# An Antibody Fv Against the TRAM Domain of RimO

The target was the TRAM domain of ribosomal protein uS12 methylthiotransferase RimO from Anaeromyxobacter sp.

Target sequence: QAMIGRRVEVLVEGRAEETEHLLAGRHAQQAPEIDGLTYINDGVAYPGEIVTVEITDAAEYDLVGRVVA

Starting Fv, numbered sequentially along each chain: VH: QVQLVQSGAEVKKPGASVKVSCKASGYSLYDGALHWVRQAPGQGLEWVGWIISKLNLIFYAQKFRGRVTMTRDTSISTAYMELSRLRSDDTAVYYCARLGKRRGRSAGGFDPWGRGTLVTVSS VL: QAVLTQPPSVSGAPGQRVTISCTGSSSNDLGRHYVHWYQQLPGTAPKLLIYEDNYRDSGVPDRFSGSKSGTSASLAITGLQAEDEADYYCQSSGGNYFSSVFGGGTQLTVL

Predicted structure:
Amino acid sequence: QAMIGRRVEVLVEGRAEETEHLLAGRHAQQAPEIDGLTYINDGVAYPGEIVTVEITDAAEYDLVGRVVA
Amino acid sequence: QVQLVQSGAEVKKPGASVKVSCKASGYSLYDGALHWVRQAPGQGLEWVGWIISKLNLIFYAQKFRGRVTMTRDTSISTAYMELSRLRSDDTAVYYCARLGKRRGRSAGGFDPWGRGTLVTVSS
Amino acid sequence: QAVLTQPPSVSGAPGQRVTISCTGSSSNDLGRHYVHWYQQLPGTAPKLLIYEDNYRDSGVPDRFSGSKSGTSASLAITGLQAEDEADYYCQSSGGNYFSSVFGGGTQLTVL
């Protein structure tokens, strides 16, 4: 909600649990057991990279965004 | 046993729309991705897109953007694919397929597949 | 858009070994993405054979095997049987994680 349009740095953890066609990661302030995930549905990113993601949607606990280089 | 049951064959004229249904049983349609794939007569498989109900996310193949709409009604465990402004080269068998889930991971190939829905577009 | 290249046809006699290749393009690095294989008998939906490069799906005979090296994947069928006559498709991600793409398919003929 308030995060839409913001840019965050995301550590790409790998494929999402829901599909091999979606990436998941966490931005620098997210903790594994407490915070949700940031899903990447557009752009180029690889597991293990830190990429800048522009947030385009927000779910209950999770964010969705695109890599902006 | 996990099954995907698709609606029956359709005959349409150019310019019309078609809506194909895919009812899931033996698993939750909410869980994981559902894909749509088509196959024109004598041709190979062509991916159309996917939907993930849990995340309310949809991704369409570039070729179909603007003409395809994927929806679902999880209360009746049914997914839908609607293709508009039909042309004769949209004649194909349209399959739904579940993206498999192995040990809770996001990979596994498509399993199961529906039996397919033949859509014939002719004037 | 990324494509996966398969030979249009392969053939073999009963008992022989055949292989079917699946090659990615410069925009589709198969080393970064899982490859899956499907068998399609005439008039039927595809059936999953191999998932995640080299795992056989339940009920698939061990004479079917998958492998992947670099930008190329391969399906091998040993002890070829008449019932193996079918079309075979590889499938992977389209050059990124988000889209899917199939190979053009390979018609296997058992002589």

All structures and binding effects described here were computed by a prediction model, not measured in a laboratory.

## CDR-L3 and CDR-H2

The first variant combined heavy-chain Phe59→Leu + light-chain Tyr97→Asn. The starting design could not be placed reliably on the target, so neither old residue had known contacts. Predicted affinity was lower. The variant's placement was also uncertain, leaving the result unexplained, and the starting design was retained.

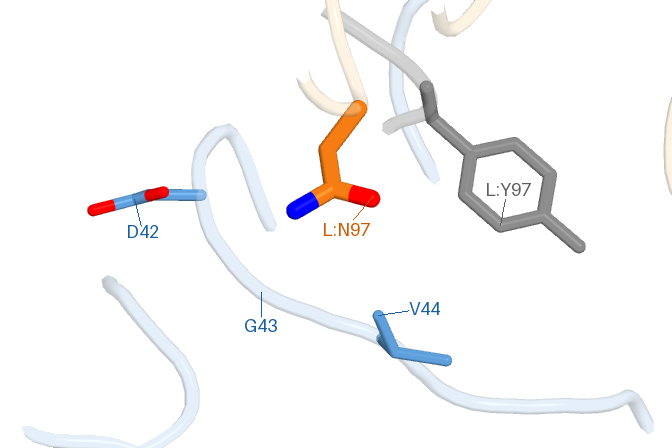
Light-chain Tyr97→Asn near target Asp42, Gly43 and Val44, with the old binder laid onto the new pose, the old side chain gray, the new one orange and target residues blue. Each close-up shows one of several predicted models, with close polar atoms joined by dashes; the text counts only contacts that most of the models share.

Light-chain Phe98→Thr changed another CDR-L3 aromatic residue whose contacts were undefined. The substitution was predicted to be beneficial and was carried forward. A credible binding mode emerged, in which Thr98 lay against target Asn41 and hydrogen-bonded to its backbone. A small hydroxyl-bearing side chain probably suited this polar loop better than a phenyl ring.

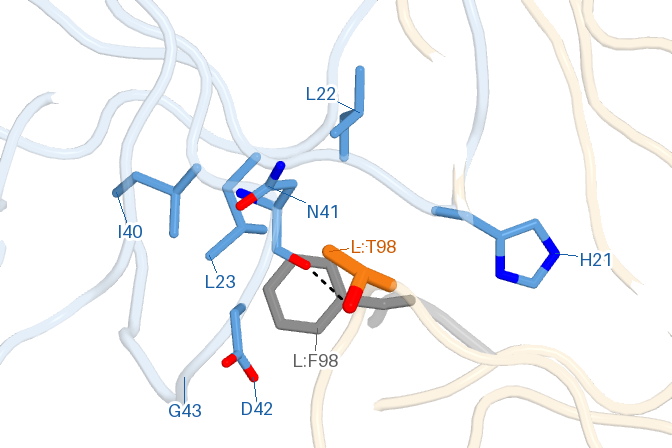
Light-chain Phe98→Thr beside target Leu22, Ile40, Asn41 and Asp42.

Heavy-chain Leu55→Trp enlarged a CDR-H2 residue that rested against target Tyr39. The variant was predicted to bind much worse than the best design so far, and leucine stayed. No dependable pose remained to inspect, although the indole may have been too bulky for the space.

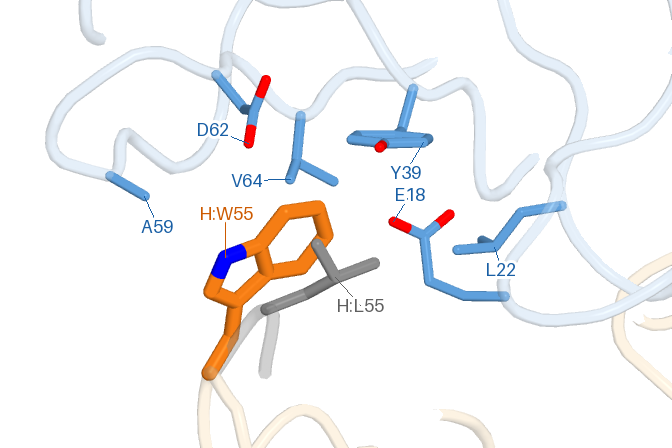
Heavy-chain Leu55→Trp near target Tyr39, Asp62 and Val64.

Light-chain Tyr97→Met + Ser100→His altered two CDR-L3 positions. Tyr97 had contacted target Arg15 and Leu23, hydrogen-bonded to the backbone of target Ala45, and used its own backbone to bond to target His21, which Ser100 only grazed. Predicted affinity was far lower, and the pair was discarded. The binding mode became uncertain, and neither substitution could be blamed individually.

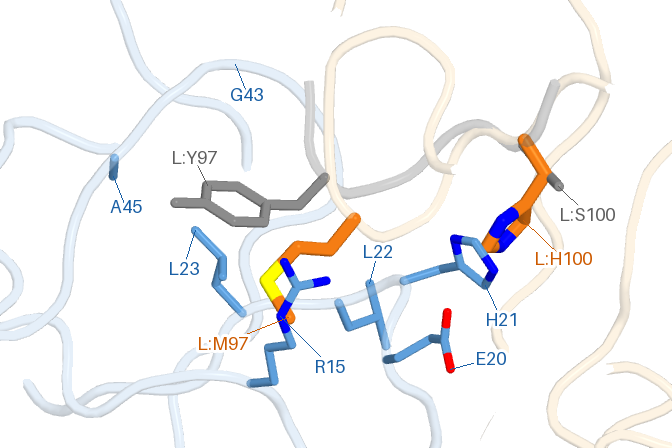
Light-chain Tyr97→Met + Ser100→His, laid onto the earlier design's pose, near target Arg15, His21, Leu23 and Ala45.

Light-chain Tyr97→Arg replaced only that tyrosine, beside target Arg15 and Leu23. It was predicted to be deleterious, so tyrosine remained. The model again settled on no reliable arrangement. At this stage the interface may have depended on the ring's contacts to hold its position.

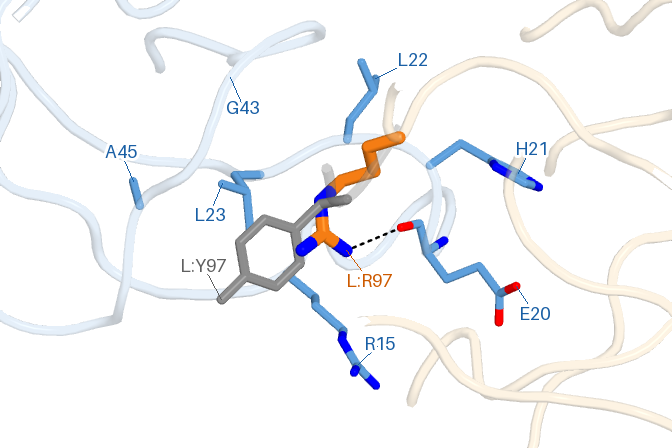
Light-chain Tyr97→Arg among target Arg15, His21, Leu23 and Ala45.

## Around the target's Glu17–Leu22 stretch

In heavy-chain Ala107→Tyr + light-chain Asn96→Ser, the alanine had brushed target Glu20 and the asparagine had hydrogen-bonded to target Asp42. The pair was predicted to be neutral and was not adopted. Tyr107 lay across target Arg15, Ala16, Thr19 and Glu20, bonding to the backbones of the first two, while Ser96 made no lasting contact. Heavy-chain Leu99 lost its contact with target Glu20, and heavy-chain Ser106 a bond to the target Glu18 backbone. Gains and losses may have cancelled.

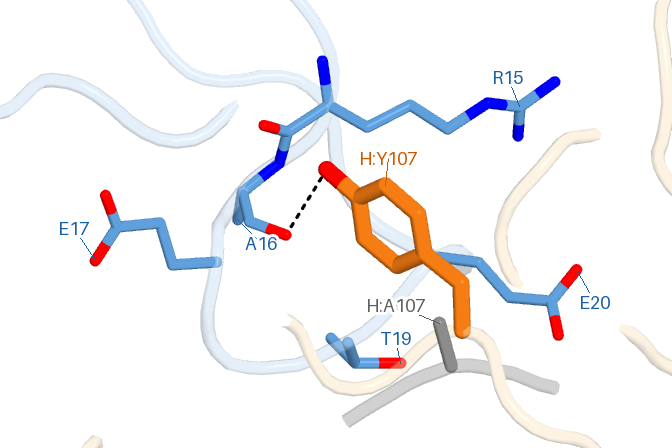
Heavy-chain Ala107→Tyr beside target Arg15, Ala16, Thr19 and Glu20.

Light-chain Ser93→Met lengthened a side chain that only just reached target His21. Predicted affinity was much lower, and serine was kept. The variant had no well-defined pose, so crowding near the histidine was only a plausible explanation.

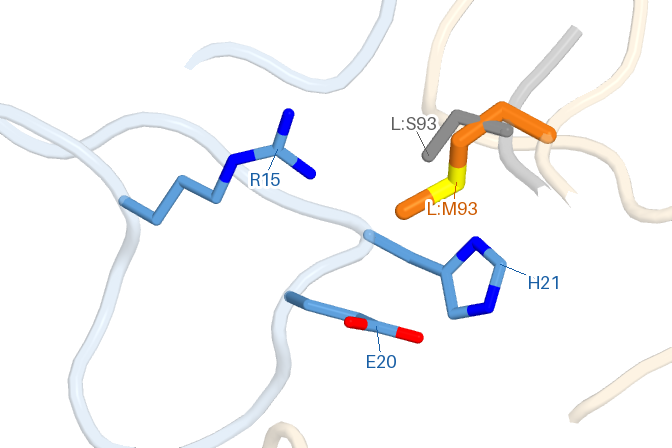
Light-chain Ser93→Met near target Arg15, Glu20 and His21.

Heavy-chain Leu99→Glu put a carboxylate in CDR-H3, where leucine had leaned on target Thr19 and Glu20. This variant was predicted to bind better and became the best design so far. Glu99 stayed against Thr19 and hydrogen-bonded to it and to the Glu20 backbone, apparently outweighing repulsion from Glu20's nearby negative charge. The surroundings shifted too: heavy-chain Ser106 released target Glu17 and Glu18, while heavy-chain Arg102 took over the backbone pairing with Glu17 and touched target Arg15. Light-chain His36 settled against target Glu20.

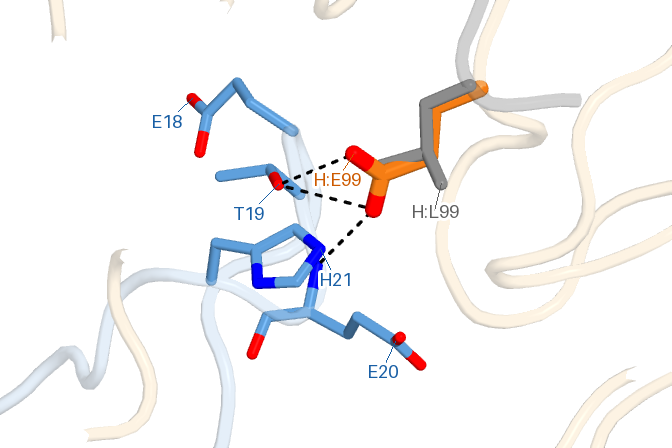
Heavy-chain Leu99→Glu beside target Thr19, Glu20 and His21.

Heavy-chain Leu57→Tyr + Lys101→Arg came next. Leu57 had contacted target Leu22 and Val64, whereas Lys101 scarcely reached target Glu17 and Glu18. Predicted affinity was higher, and both substitutions were kept. Tyr57 hydrogen-bonded to target Asn41 and rested on target Asp57 and Val64, while Arg101 lay along Glu17 in a salt bridge. In the light chain, Tyr97 gained a bond to the target Asp42 backbone, though His36 lost its packing against target Glu20 and Ser99 its bond to target His21. Both new residues added polar interactions, so either or both could explain the gain.

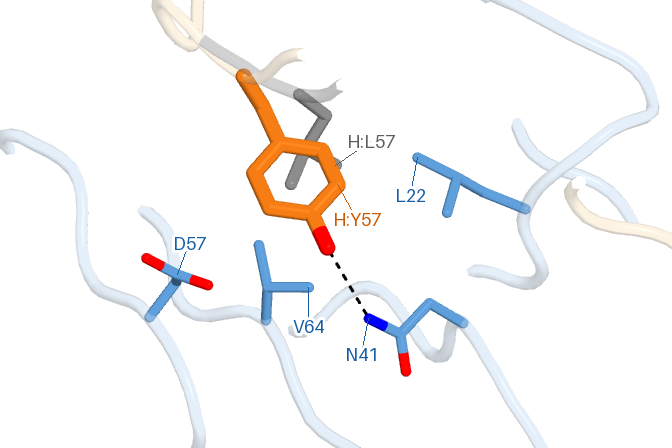
Heavy-chain Leu57→Tyr among target Leu22, Asn41, Asp57 and Val64.

## The surface around target Leu22 and Asn41

Light-chain Tyr97→Arg was then tried in this new background. The tyrosine now contacted target His21, Leu22, Leu23, Asn41 and Asp42 and bonded to the target backbone at Asp42 and Gly43. This time predicted affinity was about the same, and tyrosine stayed. Arg97 preserved the backbone bond to His21 and the contacts from His21 to Leu23, despite approaching the like charge of target Arg15. Light-chain Tyr34 and His36 gained contacts, while light-chain Arg32 and Asn96 lost hydrogen bonds. The intervening heavy-chain substitutions may have anchored the complex enough to tolerate a change previously predicted to be deleterious.

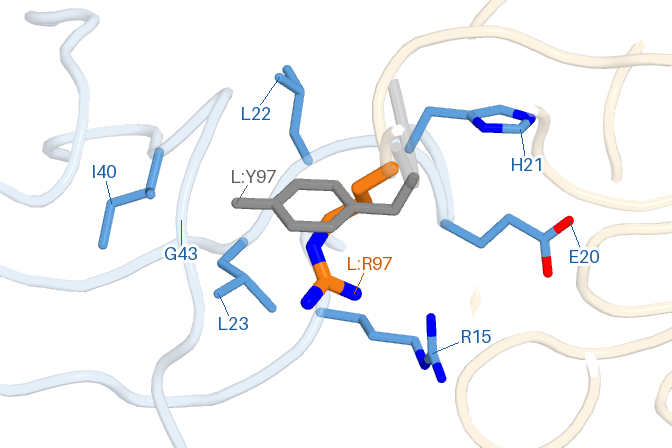
Light-chain Tyr97→Arg near target Arg15, His21, Leu22 and Leu23.

Light-chain Thr98→Phe restored the starting residue where threonine touched target Asn41 and bonded to its backbone. The reversal was predicted to be strongly deleterious and was rejected. The ring reached target Leu22, Ile40, Asn41 and Asp42 but could not supply the hydrogen bond. Light-chain Tyr97 also lost its packing against target His21 and Leu22, and light-chain Asn96 its bond to Asp42. Although some contacts appeared elsewhere, phenylalanine seemingly enlarged its own footprint at its neighbors' expense.

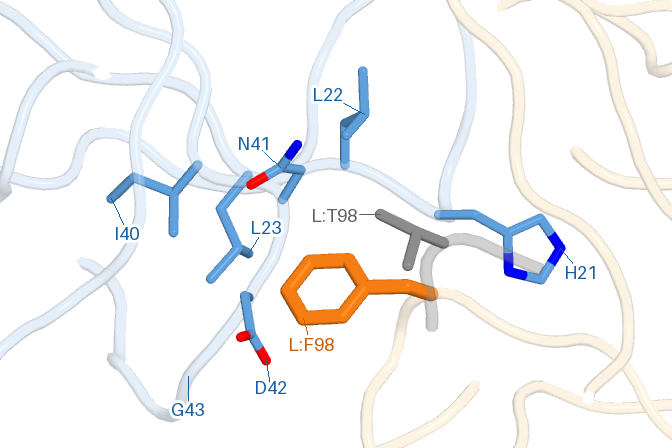
Light-chain Thr98→Phe beside target Leu22, Ile40, Asn41 and Asp42.

Heavy-chain Trp50→Gln removed an indole that lay against target His21 and Leu22. The variant was predicted to bind worse, so tryptophan was retained. Gln50 made only glancing contact with target Thr19 and His21. Among other shifts, heavy-chain Ile52 moved from target Glu18 to Leu22, and light-chain Asn96 lost its bond to target Asp42. Glutamine probably lacked the broad nonpolar face needed to cover this patch.

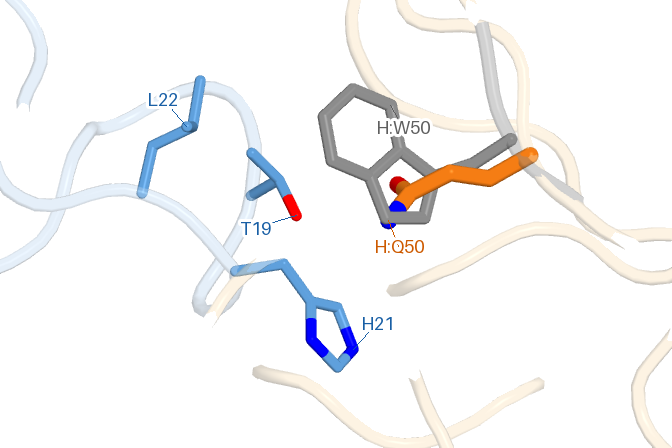
Heavy-chain Trp50→Gln near target Thr19, His21 and Leu22.

## The target's acidic side chains and their neighbors

Heavy-chain Lys54→Arg exchanged one cation for another at a salt bridge with target Glu18. With higher predicted affinity, this became the best design so far. Arg54 bridged both Glu18 and target Asp62 and hydrogen-bonded to target Tyr39, although heavy-chain Arg102 lost contact with target Arg15. The guanidinium group, with hydrogen-bond donors pointing in several directions, likely joined partners that lysine's amine could not span.

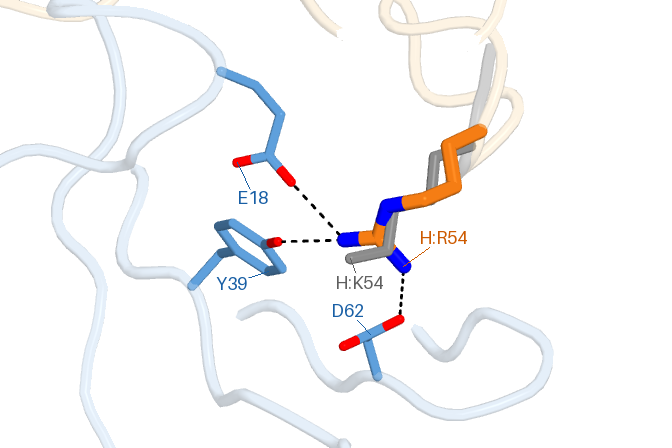
Heavy-chain Lys54→Arg among target Glu18, Tyr39 and Asp62.

Heavy-chain Glu99→Leu reverted the residue that bonded to target Thr19 and the target Glu20 backbone while sitting near Glu20's charge. Predicted affinity was far lower, and glutamate stayed. Leucine retained only its packing against Thr19. Heavy-chain Arg102 and Arg103 lost their backbone bonds to target Glu17, though heavy-chain Arg101 gained a bond to that residue's backbone. This suggested that Glu99 helped position CDR-H3 as well as making its own bonds.

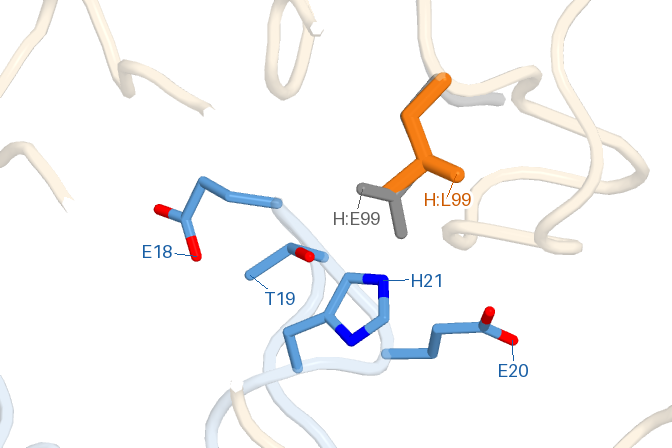
Heavy-chain Glu99→Leu beside target Glu18, Thr19 and Glu20.

Heavy-chain Gly32→Asp + light-chain Ser100→Arg placed charges where small residues had skimmed target Glu18 and His21, respectively. The variant was predicted to bind much worse and was dropped. Its placement was unreliable. Repulsion between aspartate and Glu18, or crowding by arginine, could have contributed, but the two effects could not be separated.

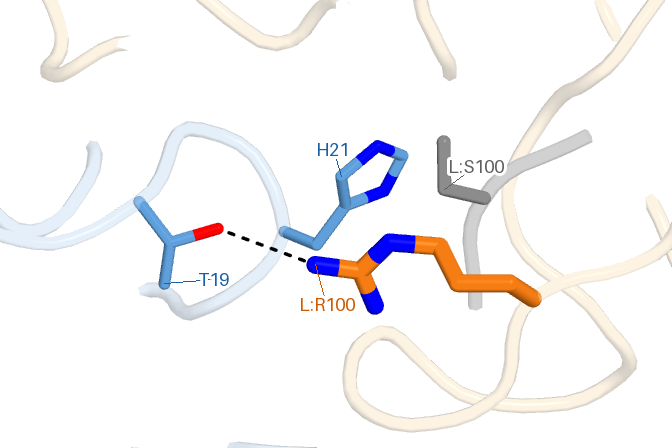
Light-chain Ser100→Arg near target Thr19 and His21.

Heavy-chain Tyr57→Phe removed the hydroxyl from a residue that bonded to target Asn41 and touched target Asp57 and Val64. The substitution was predicted to be deleterious, and tyrosine was kept. Phe57 contacted target Tyr39 and Val64 but no longer engaged Asn41 or Asp57, while light-chain Ser99 regained its backbone bond to target His21. The hydroxyl therefore appeared to contribute something that the ring alone could not.

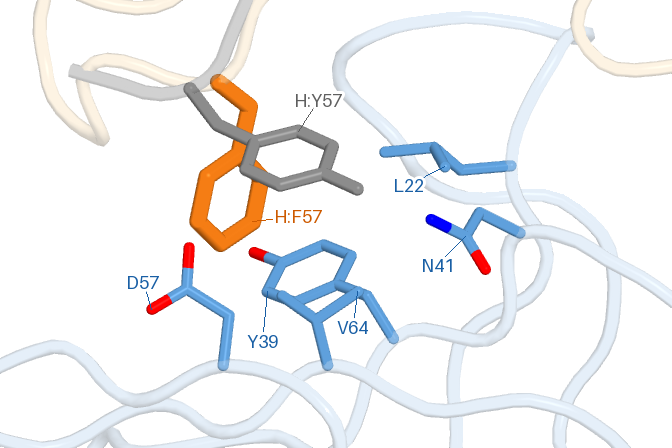
Heavy-chain Tyr57→Phe among target Tyr39, Asn41, Asp57 and Val64.

Heavy-chain Gly32→Lys added a cation in CDR-H1, where glycine lightly touched target Glu18. Predicted affinity was lower, so glycine remained. Lys32 hydrogen-bonded to the target Glu17 backbone, but heavy-chain Arg101 lost its salt bridge and packing with Glu17, and heavy-chain Tyr57 lost contact with target Asp57. The lysine may have competed for a site that was already well served.

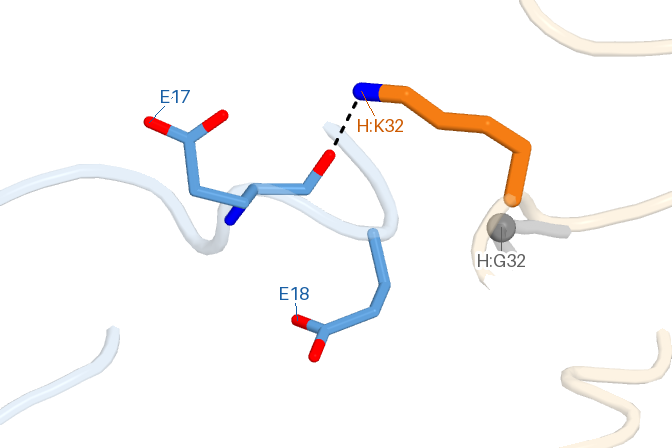
Heavy-chain Gly32→Lys beside target Glu17 and Glu18.

## The interface as a whole

The best design overall carried heavy-chain Lys54→Arg + Leu57→Tyr + Leu99→Glu + Lys101→Arg and light-chain Phe98→Thr. It was predicted to bind far better than the starting design, and its interface was modelled with moderate confidence.

Final sequence: VH: QVQLVQSGAEVKKPGASVKVSCKASGYSLYDGALHWVRQAPGQGLEWVGWIISRLNYIFYAQKFRGRVTMTRDTSISTAYMELSRLRSDDTAVYYCAREGRRRGRSAGGFDPWGRGTLVTVSS VL: QAVLTQPPSVSGAPGQRVTISCTGSSSNDLGRHYVHWYQQLPGTAPKLLIYEDNYRDSGVPDRFSGSKSGTSASLAITGLQAEDEADYYCQSSGGNYTSSVFGGGTQLTVL

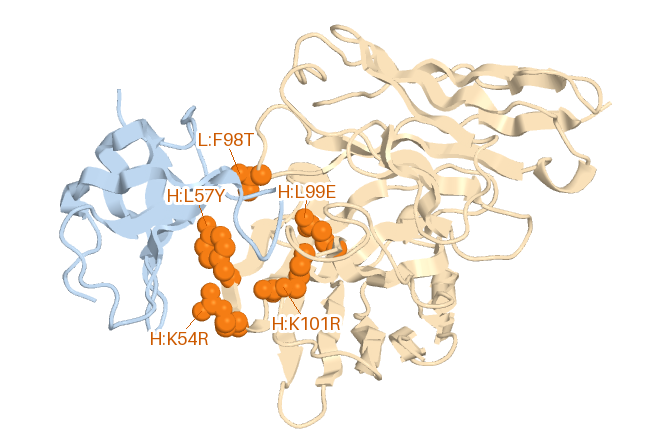
The whole final complex, with the target pale blue, the binder pale orange and side chains that differ from the start shown as orange spheres.

The predictions favored a binder that met the target's acidic residues with well-placed arginines. Heavy-chain Arg54 linked target Glu18, Asp62 and Tyr39, while heavy-chain Arg101, Arg102 and Arg103 held target Glu17 through a salt bridge and backbone bonds. Charge alone was a poor guide: lysine was disfavored at heavy-chain position 32, whereas a hydrogen-bonding glutamate was preferred over leucine at heavy-chain position 99, even beside target Glu20.

Around target His21, Leu22 and Leu23, they favored broad aromatic cover from heavy-chain Trp50 and light-chain Tyr97, although the latter position tolerated arginine in a later background. At target Asn41 and Asp42 they favored polar partners: the hydroxyls of heavy-chain Tyr57 and light-chain Thr98, accompanied by light-chain Asn96. Phenylalanine was a poorer choice at both hydroxyl positions.

The predictions also argued against adding bulk at heavy-chain Leu55 and Gly32 or light-chain Ser93. The same may hold for light-chain Ser100, which was changed only alongside other substitutions. A small residue that hardly touched the target did not necessarily mark room for a larger one.